# Side-chain changes in a minibinder against a bacterial globin

The target is a bacterial globin of the protozoan/cyanobacterial family.

Target sequence: MNLYQLAGGSAALHRMTRTFLAKAQTDPLLAEMFAGKDDHAEHIAGYFIMNFGGPDDYLRDRGDLRFLLRQHVGLHIAEVQRARWLELMTESAHETGMPEAFIAVFVQYLQGTSHTTVQVSNLSPDQARAMLGG

Starting binder: SRKEEEEKKMKELFDKLAPKLATSLDADELFKVYMKLAKVGKEKFGMSDEEARDLILKLFAKIPMPFV

Structure prediction before any mutation:
Amino acid sequence: MNLYQLAGGSAALHRMTRTFLAKAQTDPLLAEMFAGKDDHAEHIAGYFIMNFGGPDDYLRDRGDLRFLLRQHVGLHIAEVQRARWLELMTESAHETGMPEAFIAVFVQYLQGTSHTTVQVSNLSPDQARAMLGG
Amino acid sequence: SRKEEEEKKMKELFDKLAPKLATSLDADELFKVYMKLAKVGKEKFGMSDEEARDLILKLFAKIPMPFV
Repeated sequence: MNLYQLAGGSAALHRMTRTFLAKAQTDPLLAEMFAGKDDHAEHIAGYFIMNFGGPDDYLRDRGDLRFLLRQHVGLHIAEVQRARWLELMTESAHETGMPEAFIAVFVQYLQGTSHTTVQVSNLSPDQARAMLGG
Repeated sequence: SRKEEEEKKMKELFDKLAPKLATSLDADELFKVYMKLAKVGKEKFGMSDEEARDLILKLFAKIPMPFV
């Protein structure tokens, strides 16, 4: 059973990320970053679905990953924002009824990868060009 | 295959370098890890710049946290 199946599939992941976006858009630490991003829940769910072994309805090529990473360059995400993002996503997983076995693996996975997102957000333009291209 | 073995060796190197990234927010540390992997991929395994970048970003690419 892959992580996508353990989560309950696409519908469950979309419910979780929509709950998260509603929380983030009113959170004092995150609201400005998520302002006007009404479709963002679908983008986050799409990446989870792809990464967790779901349907190949979403793109898997490296260009999509580079685009995702480039969207974070220059955001200068603070540690308090990283931690708050994780708290709200974890709360959203619980509130939408995700299995505890999924949540345990999901949170540990997010802890590991959230540091990379913050690091990318602080890359200089020259560093970003070398790592991400163009 | 040879390509699969090269990718496995790059993953093993990533796994040795990556623990510092898991506890650090420093962009310079991420960049240093990238550059070391790229150097090994190009010099040891003959990868082009694009082949090395693609592989290294896939090693980083368990990113389920798009902030935007």

The structures here are models, and every effect on binding is predicted from them rather than measured.

## Binder helix 3 and the loops

The first mutant, R53D in binder helix 3, has weaker predicted binding than the starting design. Although R53 sits close to the like charge of target R66, it lies against that residue, M131 and L132, and hydrogen bonds to the target backbone at A130 and M131. The mutant cannot be placed reliably, but aspartate probably lacks the reach and the donor groups for this job. The starting design remains the template, the best design so far, on which each mutant is built.

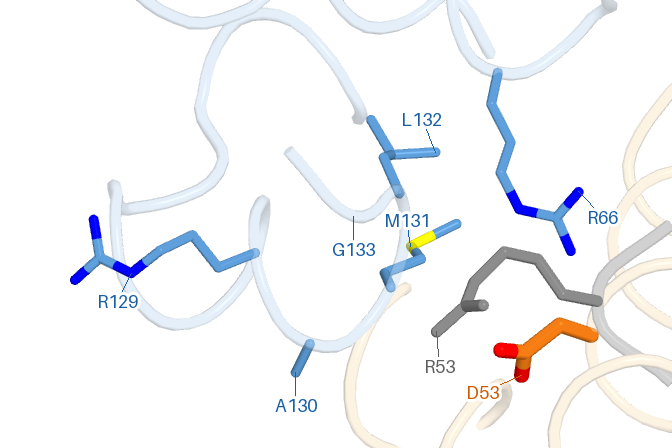
R53D near target R66, A130, M131 and L132, with the old side chain in gray, the new one in orange and target residues in blue. Only one of the repeated predictions is pictured each time, with dashes for its possible hydrogen bonds; a bond that most other predictions lack is treated as absent in the text.

F67W, in the binder's C-terminal tail, is predicted to be neutral. The larger ring keeps the contacts with target M33, H72, I77, R82, W85 and T117 and adds target L30, F34 and Q81. However, the backbone hydrogen bond to target H72 disappears, and binder V68 loses its hold on target H40 and L75. The gains and losses may cancel, and the change is not kept.

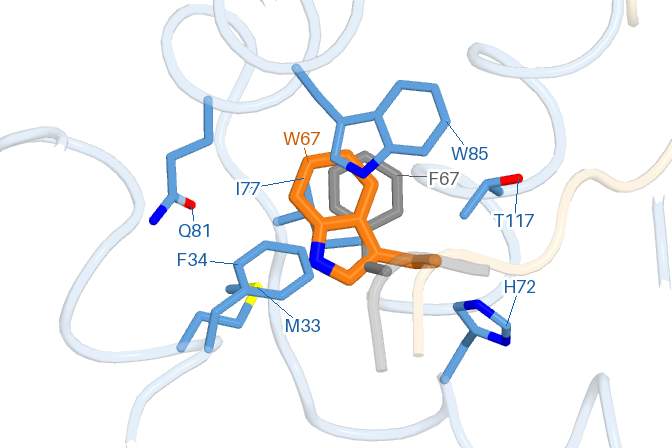
F67W among target M33, F34, H72, I77, Q81 and W85.

With L25Y, in the loop between binder helices 1 and 2, predicted affinity falls. The leucine rests against target E79, H115 and V118, whereas the tyrosine mutant has no well-defined position on the target. A rigid aromatic ring may be too bulky for this site.

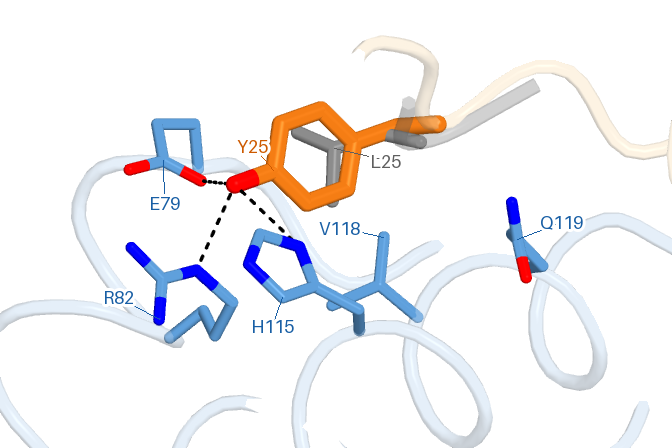
L25Y beside target E79, H115 and V118.

Next door, D26S is predicted to be deleterious. Both aspartate and serine only graze target Q119, so the local contacts do not explain the result. Far along the chain, binder V68 loses its backbone hydrogen bond to target H40 and its contact with L75, which could point to an indirect effect.

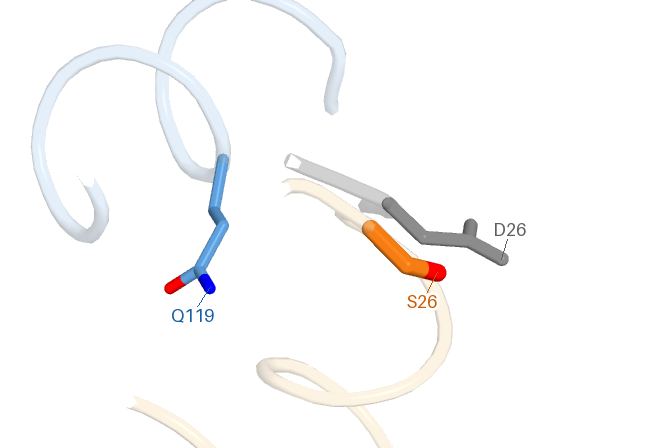
D26S next to target Q119.

## Around target M131

L30V, in binder helix 2, leaves predicted binding about the same. Leucine spans target Q119, V120 and M131, while the shorter valine reaches only Q119. A smaller hydrophobic residue seems to be tolerated, but it offers no advantage, and the template keeps L30.

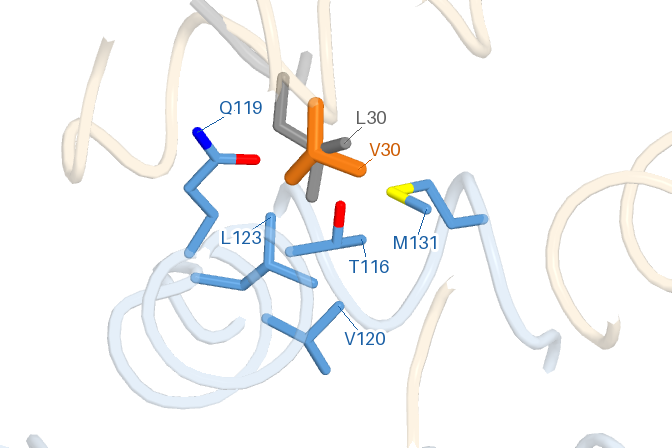
L30V facing target Q119, V120 and M131.

One turn along the helix, Y34L weakens predicted binding. The tyrosine leans on target M131, and with leucine the arrangement of the complex becomes uncertain. Aromatic rings pair well with methionine's polarizable sulfur, and leucine may be unable to replace either that interaction or the ring's reach.

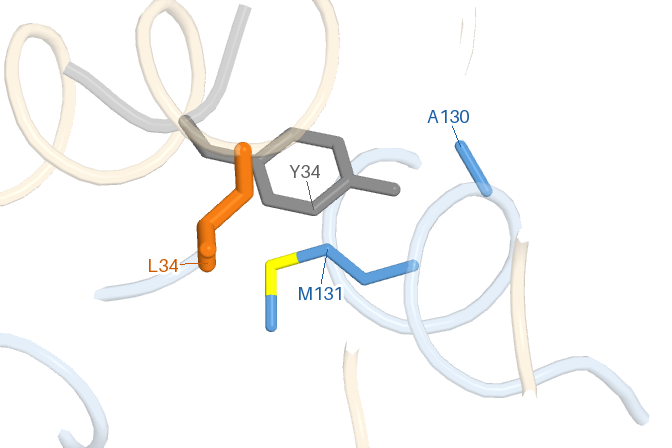
Y34L near target A130 and M131.

F60D, in binder helix 3, is predicted to be strongly deleterious. F60 is another aromatic residue in contact with target M131. No dependable model of the mutant complex emerges, but a charge in this nonpolar setting would be costly to strip of water and might also disturb the packing of the binder's own helices.

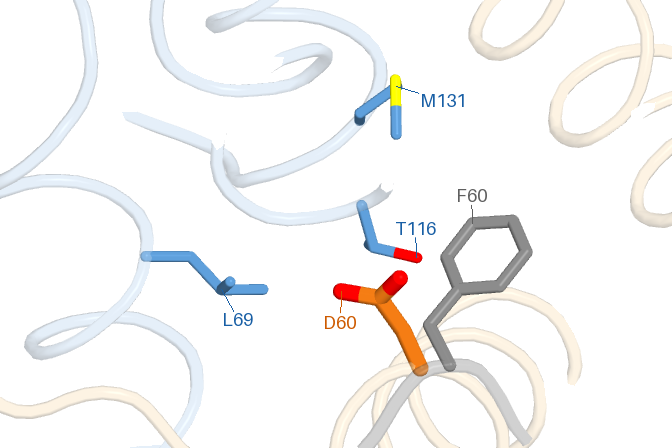
F60D, with the mutant laid onto the template's pose, near target L69, T116 and M131.

## The tail and the loop after helix 1

The tail change M65L has little effect on predicted affinity. Methionine lies against target W85, L110 and S114, and its backbone hydrogen bonds to T117. With leucine the binder shifts, the side chain meets target Y109 instead, and binder V68 loses its contacts with target H40, H72 and L75. These losses do not account for the unchanged outcome, though the tail may have more than one comparable way to sit. M65 stays in the template.

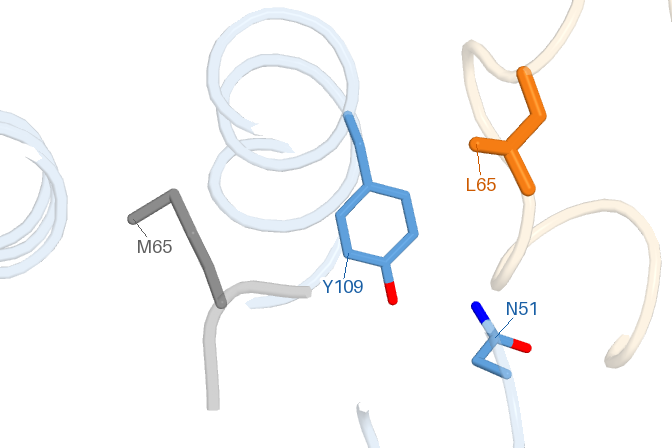
M65L, with the old binder laid onto the new pose, near target N51 and Y109.

Predicted binding also holds steady with L25Q. Glutamine exchanges leucine's packing against target E79, H115 and V118 for a hydrogen bond to H115, while the bond from binder V68 to target H40 is lost. A polar contact can apparently stand in for the nonpolar ones here, but the change is not carried forward.

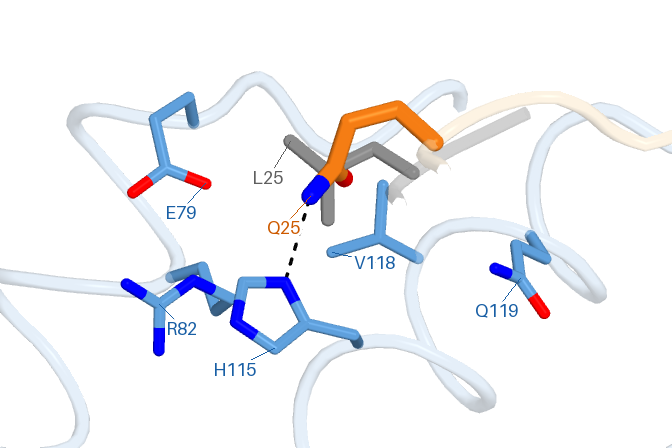
L25Q beside target E79, H115 and V118.

## Helix 3 and target R66

E50R lowers predicted affinity. Binder E50 forms a salt bridge with target R66, and once its charge is reversed the binder has no clear placement. The likely cause is that an attraction has been replaced by repulsion between arginines, in an area that already holds binder R53.

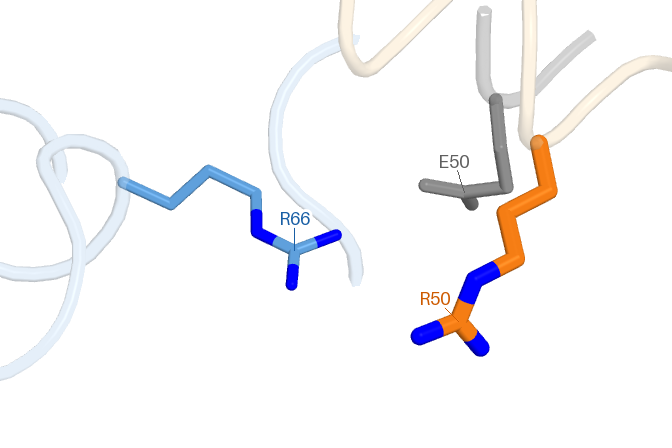
E50R opposite target R66.

With L57K, predicted binding is much weaker. Binder L57 nestles against target R66 and L132, and the mutant's contacts are too uncertain to describe. Lysine probably costs twice, by removing a branched hydrophobic partner for target L132 and by bringing a positive charge close to R66.

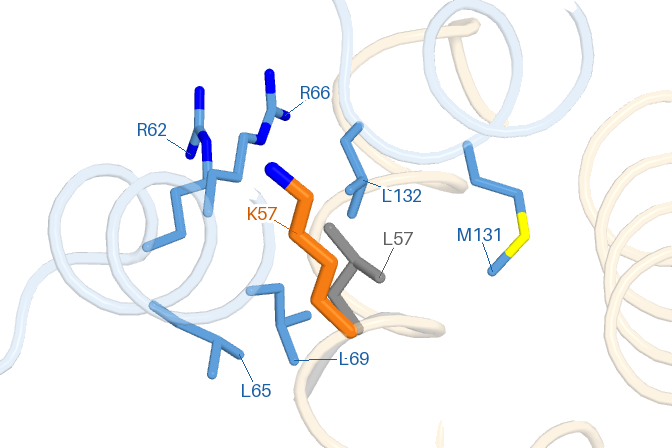
L57K, with the mutant laid onto the template's pose, near target R62, R66 and L132.

## The loop beside target H115

S24G is predicted to be neutral. The backbone of binder S24 hydrogen bonds to target Q119, whereas glycine only brushes H115 and Q119, and binder L25 slips away from target H115. These contacts seem to contribute little in this template, which keeps its serine.

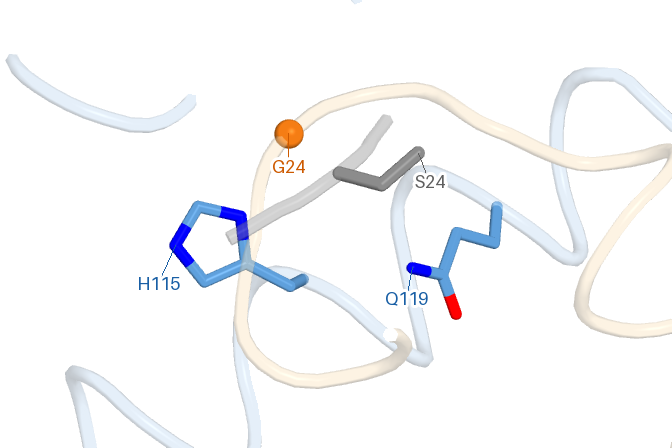
S24G near target H115 and Q119.

With L25N, predicted affinity rises sharply. Leucine only rests against target E79, H115 and V118, but asparagine hydrogen bonds to both E79 and H115 while still touching V118. The backbone of binder S24 also gains a bond to target H115, although binder V68 loses its packing against target H72.

Taken together, the mutants at this position suggest that both length and polarity matter. Asparagine is close to leucine in size and seems to put its amide where both polar partners can use it. The longer glutamine bonds only to target H115, and tyrosine is bulkier still. The L25N mutant becomes the template.

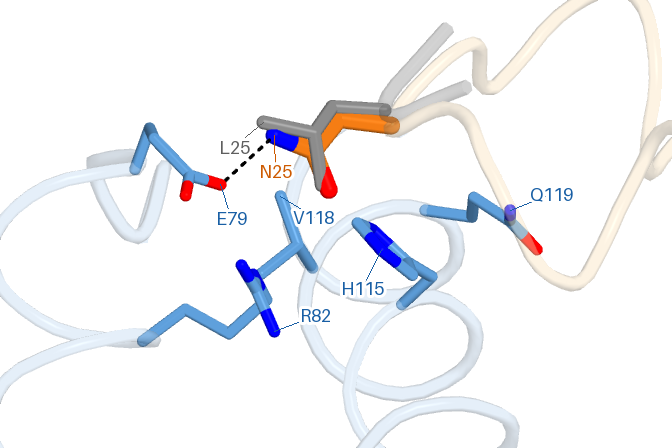
L25N beside target E79, H115 and V118.

## The tail and the target helices

P64M, made on the L25N template, is predicted to be strongly beneficial. In this template the proline touches target Y47. Methionine reaches target L68 and L69 on one helix and T116, T117 and V120 on another, and its backbone hydrogen bonds to target Y109. A long, flexible nonpolar side chain plausibly fills space that proline cannot, and removing the proline ring also frees the backbone. The two effects cannot be separated here.

Other parts of the interface adjust as well. Binder L21, A22 and L30 gain packing against target Q119, G112 and L123, respectively. Binder K58 no longer sits near the like charge of target R62, and binder S24 gives up its bond to target H115. The template now carries both L25N and P64M.

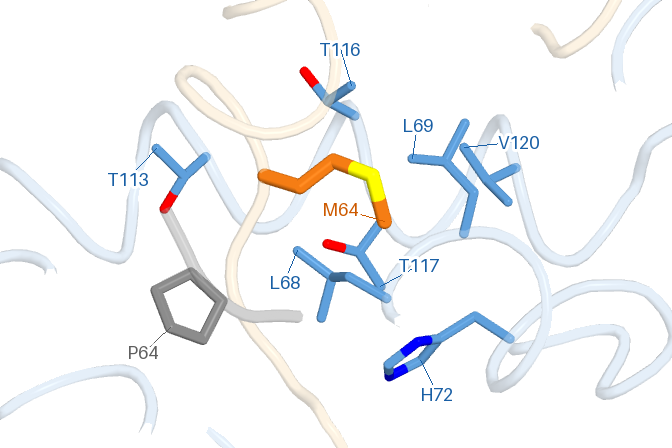
P64M, with the old binder laid onto the new pose, among target L68, L69, T116, T117 and V120.

## Contacts near target Q119, W85 and R66

A27S, at the start of binder helix 2, makes no appreciable difference to predicted binding. Serine preserves alanine's contacts with target Q119, N122 and L123 and adds a hydrogen bond to the Q119 backbone. Binder F67 also gains packing against target H72 and V118. The hydroxyl fits, but its new bond may only repay the cost of leaving water, and the template retains A27.

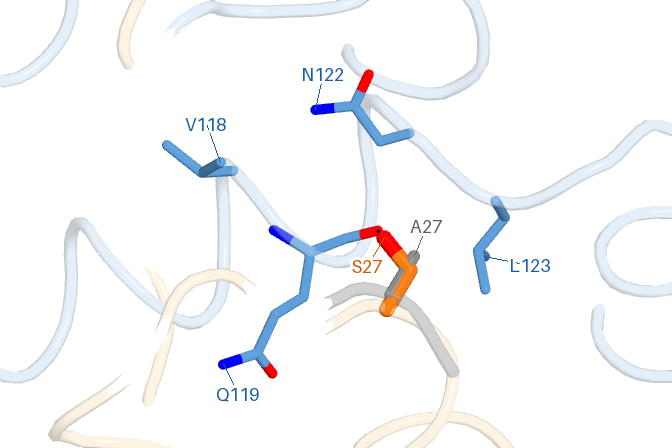
A27S against target Q119, N122 and L123.

Predicted affinity falls steeply with F67P. In the current template, F67 lies against target I77 and W85, and its backbone hydrogen bonds to H72 and W85. Proline touches only target H72 and T117 and makes neither bond. Binder L57, M64 and M65 also lose contact with target M131, L68 and Y109, respectively, although binder A61 gains a backbone bond to target N51.

Since tryptophan is tolerated here in the starting design, the site appears to suit a large aromatic residue with an ordinary backbone. Proline removes both the aromatic ring and the backbone NH, and it restricts the shape of the tail.

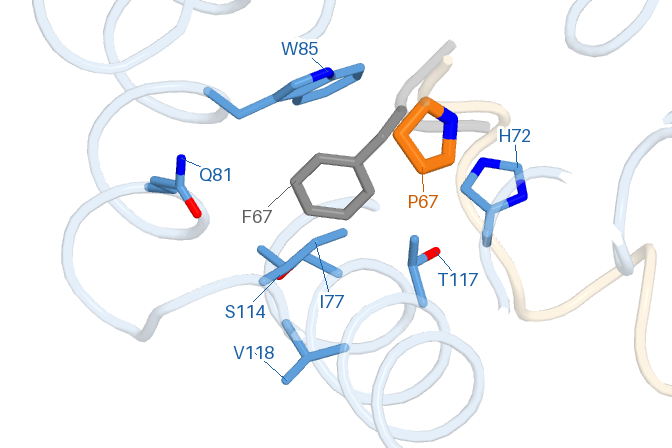
F67P among target H72, I77, W85 and T117.

D54S, in binder helix 3, is predicted to be neutral. The aspartate, which pairs with target R62 in the starting design, forms a salt bridge with R66 in this template. Serine hardly reaches that arginine, and binder L57 loses contact with target M131. The bridge may be dispensable because binder E50 also pairs with target R66. The change is not adopted.

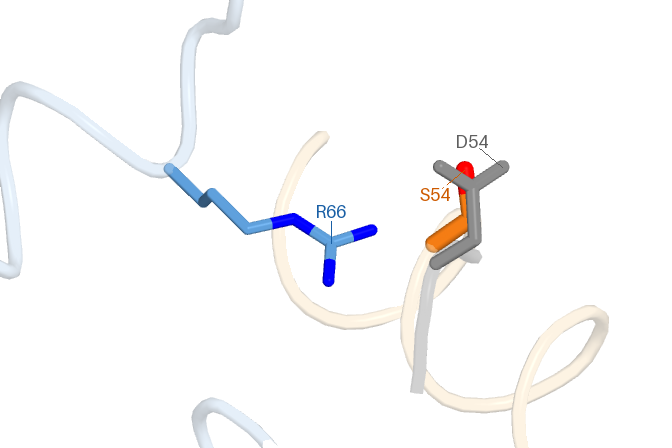
D54S opposite target R66.

For A27Q, predicted binding is weaker. Alanine fits closely against target Q119, N122 and L123, but glutamine makes only glancing contact with Q119 and N122. Binder L21 and A22 lose their packing against target Q119 and G112, and a backbone bond to Q119 is lost at binder S24 while one appears at binder L30. Given that serine is tolerated, size is a likelier problem than polarity: the longer side chain may keep this stretch from seating closely.

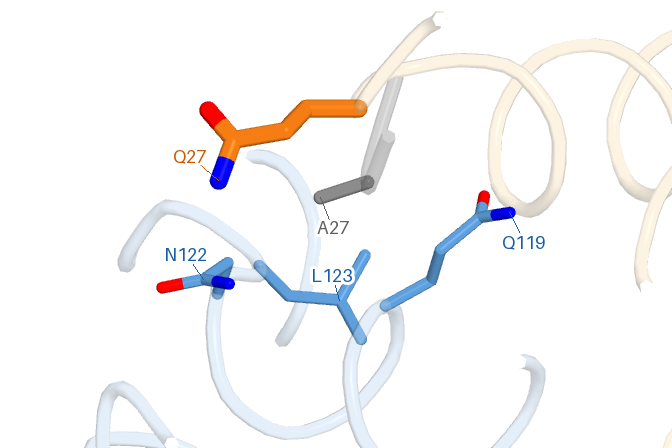
A27Q against target Q119, N122 and L123.

T23V, at the end of binder helix 1, leaves predicted affinity essentially unchanged. Threonine and valine have similar shapes, and each only skims target H115, so swapping a hydroxyl for a methyl probably matters little to the target. The template keeps T23.

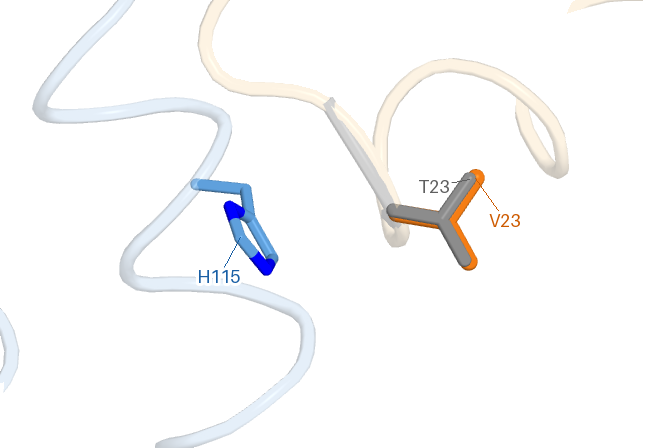
T23V near target H115.

## The whole interface

The best design carries L25N and P64M. Its predicted binding is much stronger than that of the starting design, and its interface is modelled with confidence.

Final binder: SRKEEEEKKMKELFDKLAPKLATSNDADELFKVYMKLAKVGKEKFGMSDEEARDLILKLFAKIMMPFV

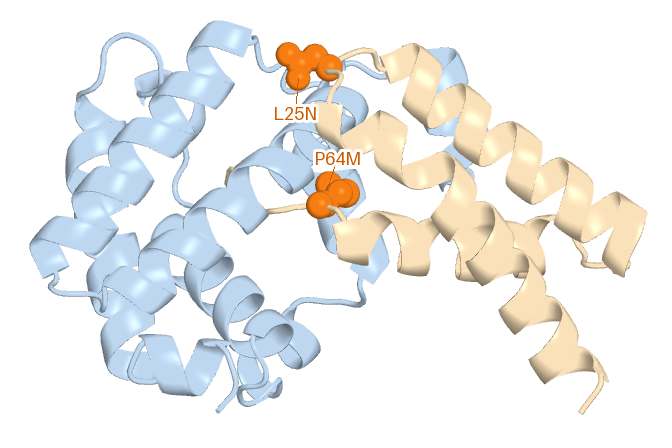
The whole final complex, with the target in pale blue, the binder in pale orange and the side chains changed by L25N and P64M as orange spheres.

The predictions favor a short polar amide at binder position 25, where asparagine can bond to both target E79 and H115. Leucine and glutamine do less well, and tyrosine is best avoided. Nearby, binder position 27 should stay small, as alanine or serine, to sit against target Q119, N122 and L123.

In the tail, they favor methionine over proline at position 64, where it reaches between the target helices bearing L68 and T117. Position 67 suits an aromatic residue against target I77 and W85, and proline should be avoided there too.

Around target M131 and L132, the models favor keeping the binder's aromatic Y34 and F60 and hydrophobic L57. The charged replacements tried at 57 and 60 carry large predicted penalties. Binder E50 should stay acidic opposite target R66, but more negative charge is not always helpful: arginine is preferred to aspartate at position 53, probably for its packing and its bonds to the target backbone.

Binder D26 is also worth keeping, though its contacts do not show why. Positions 23, 24, 30, 54 and 65 each accept the single substitution tried with little change in predicted binding.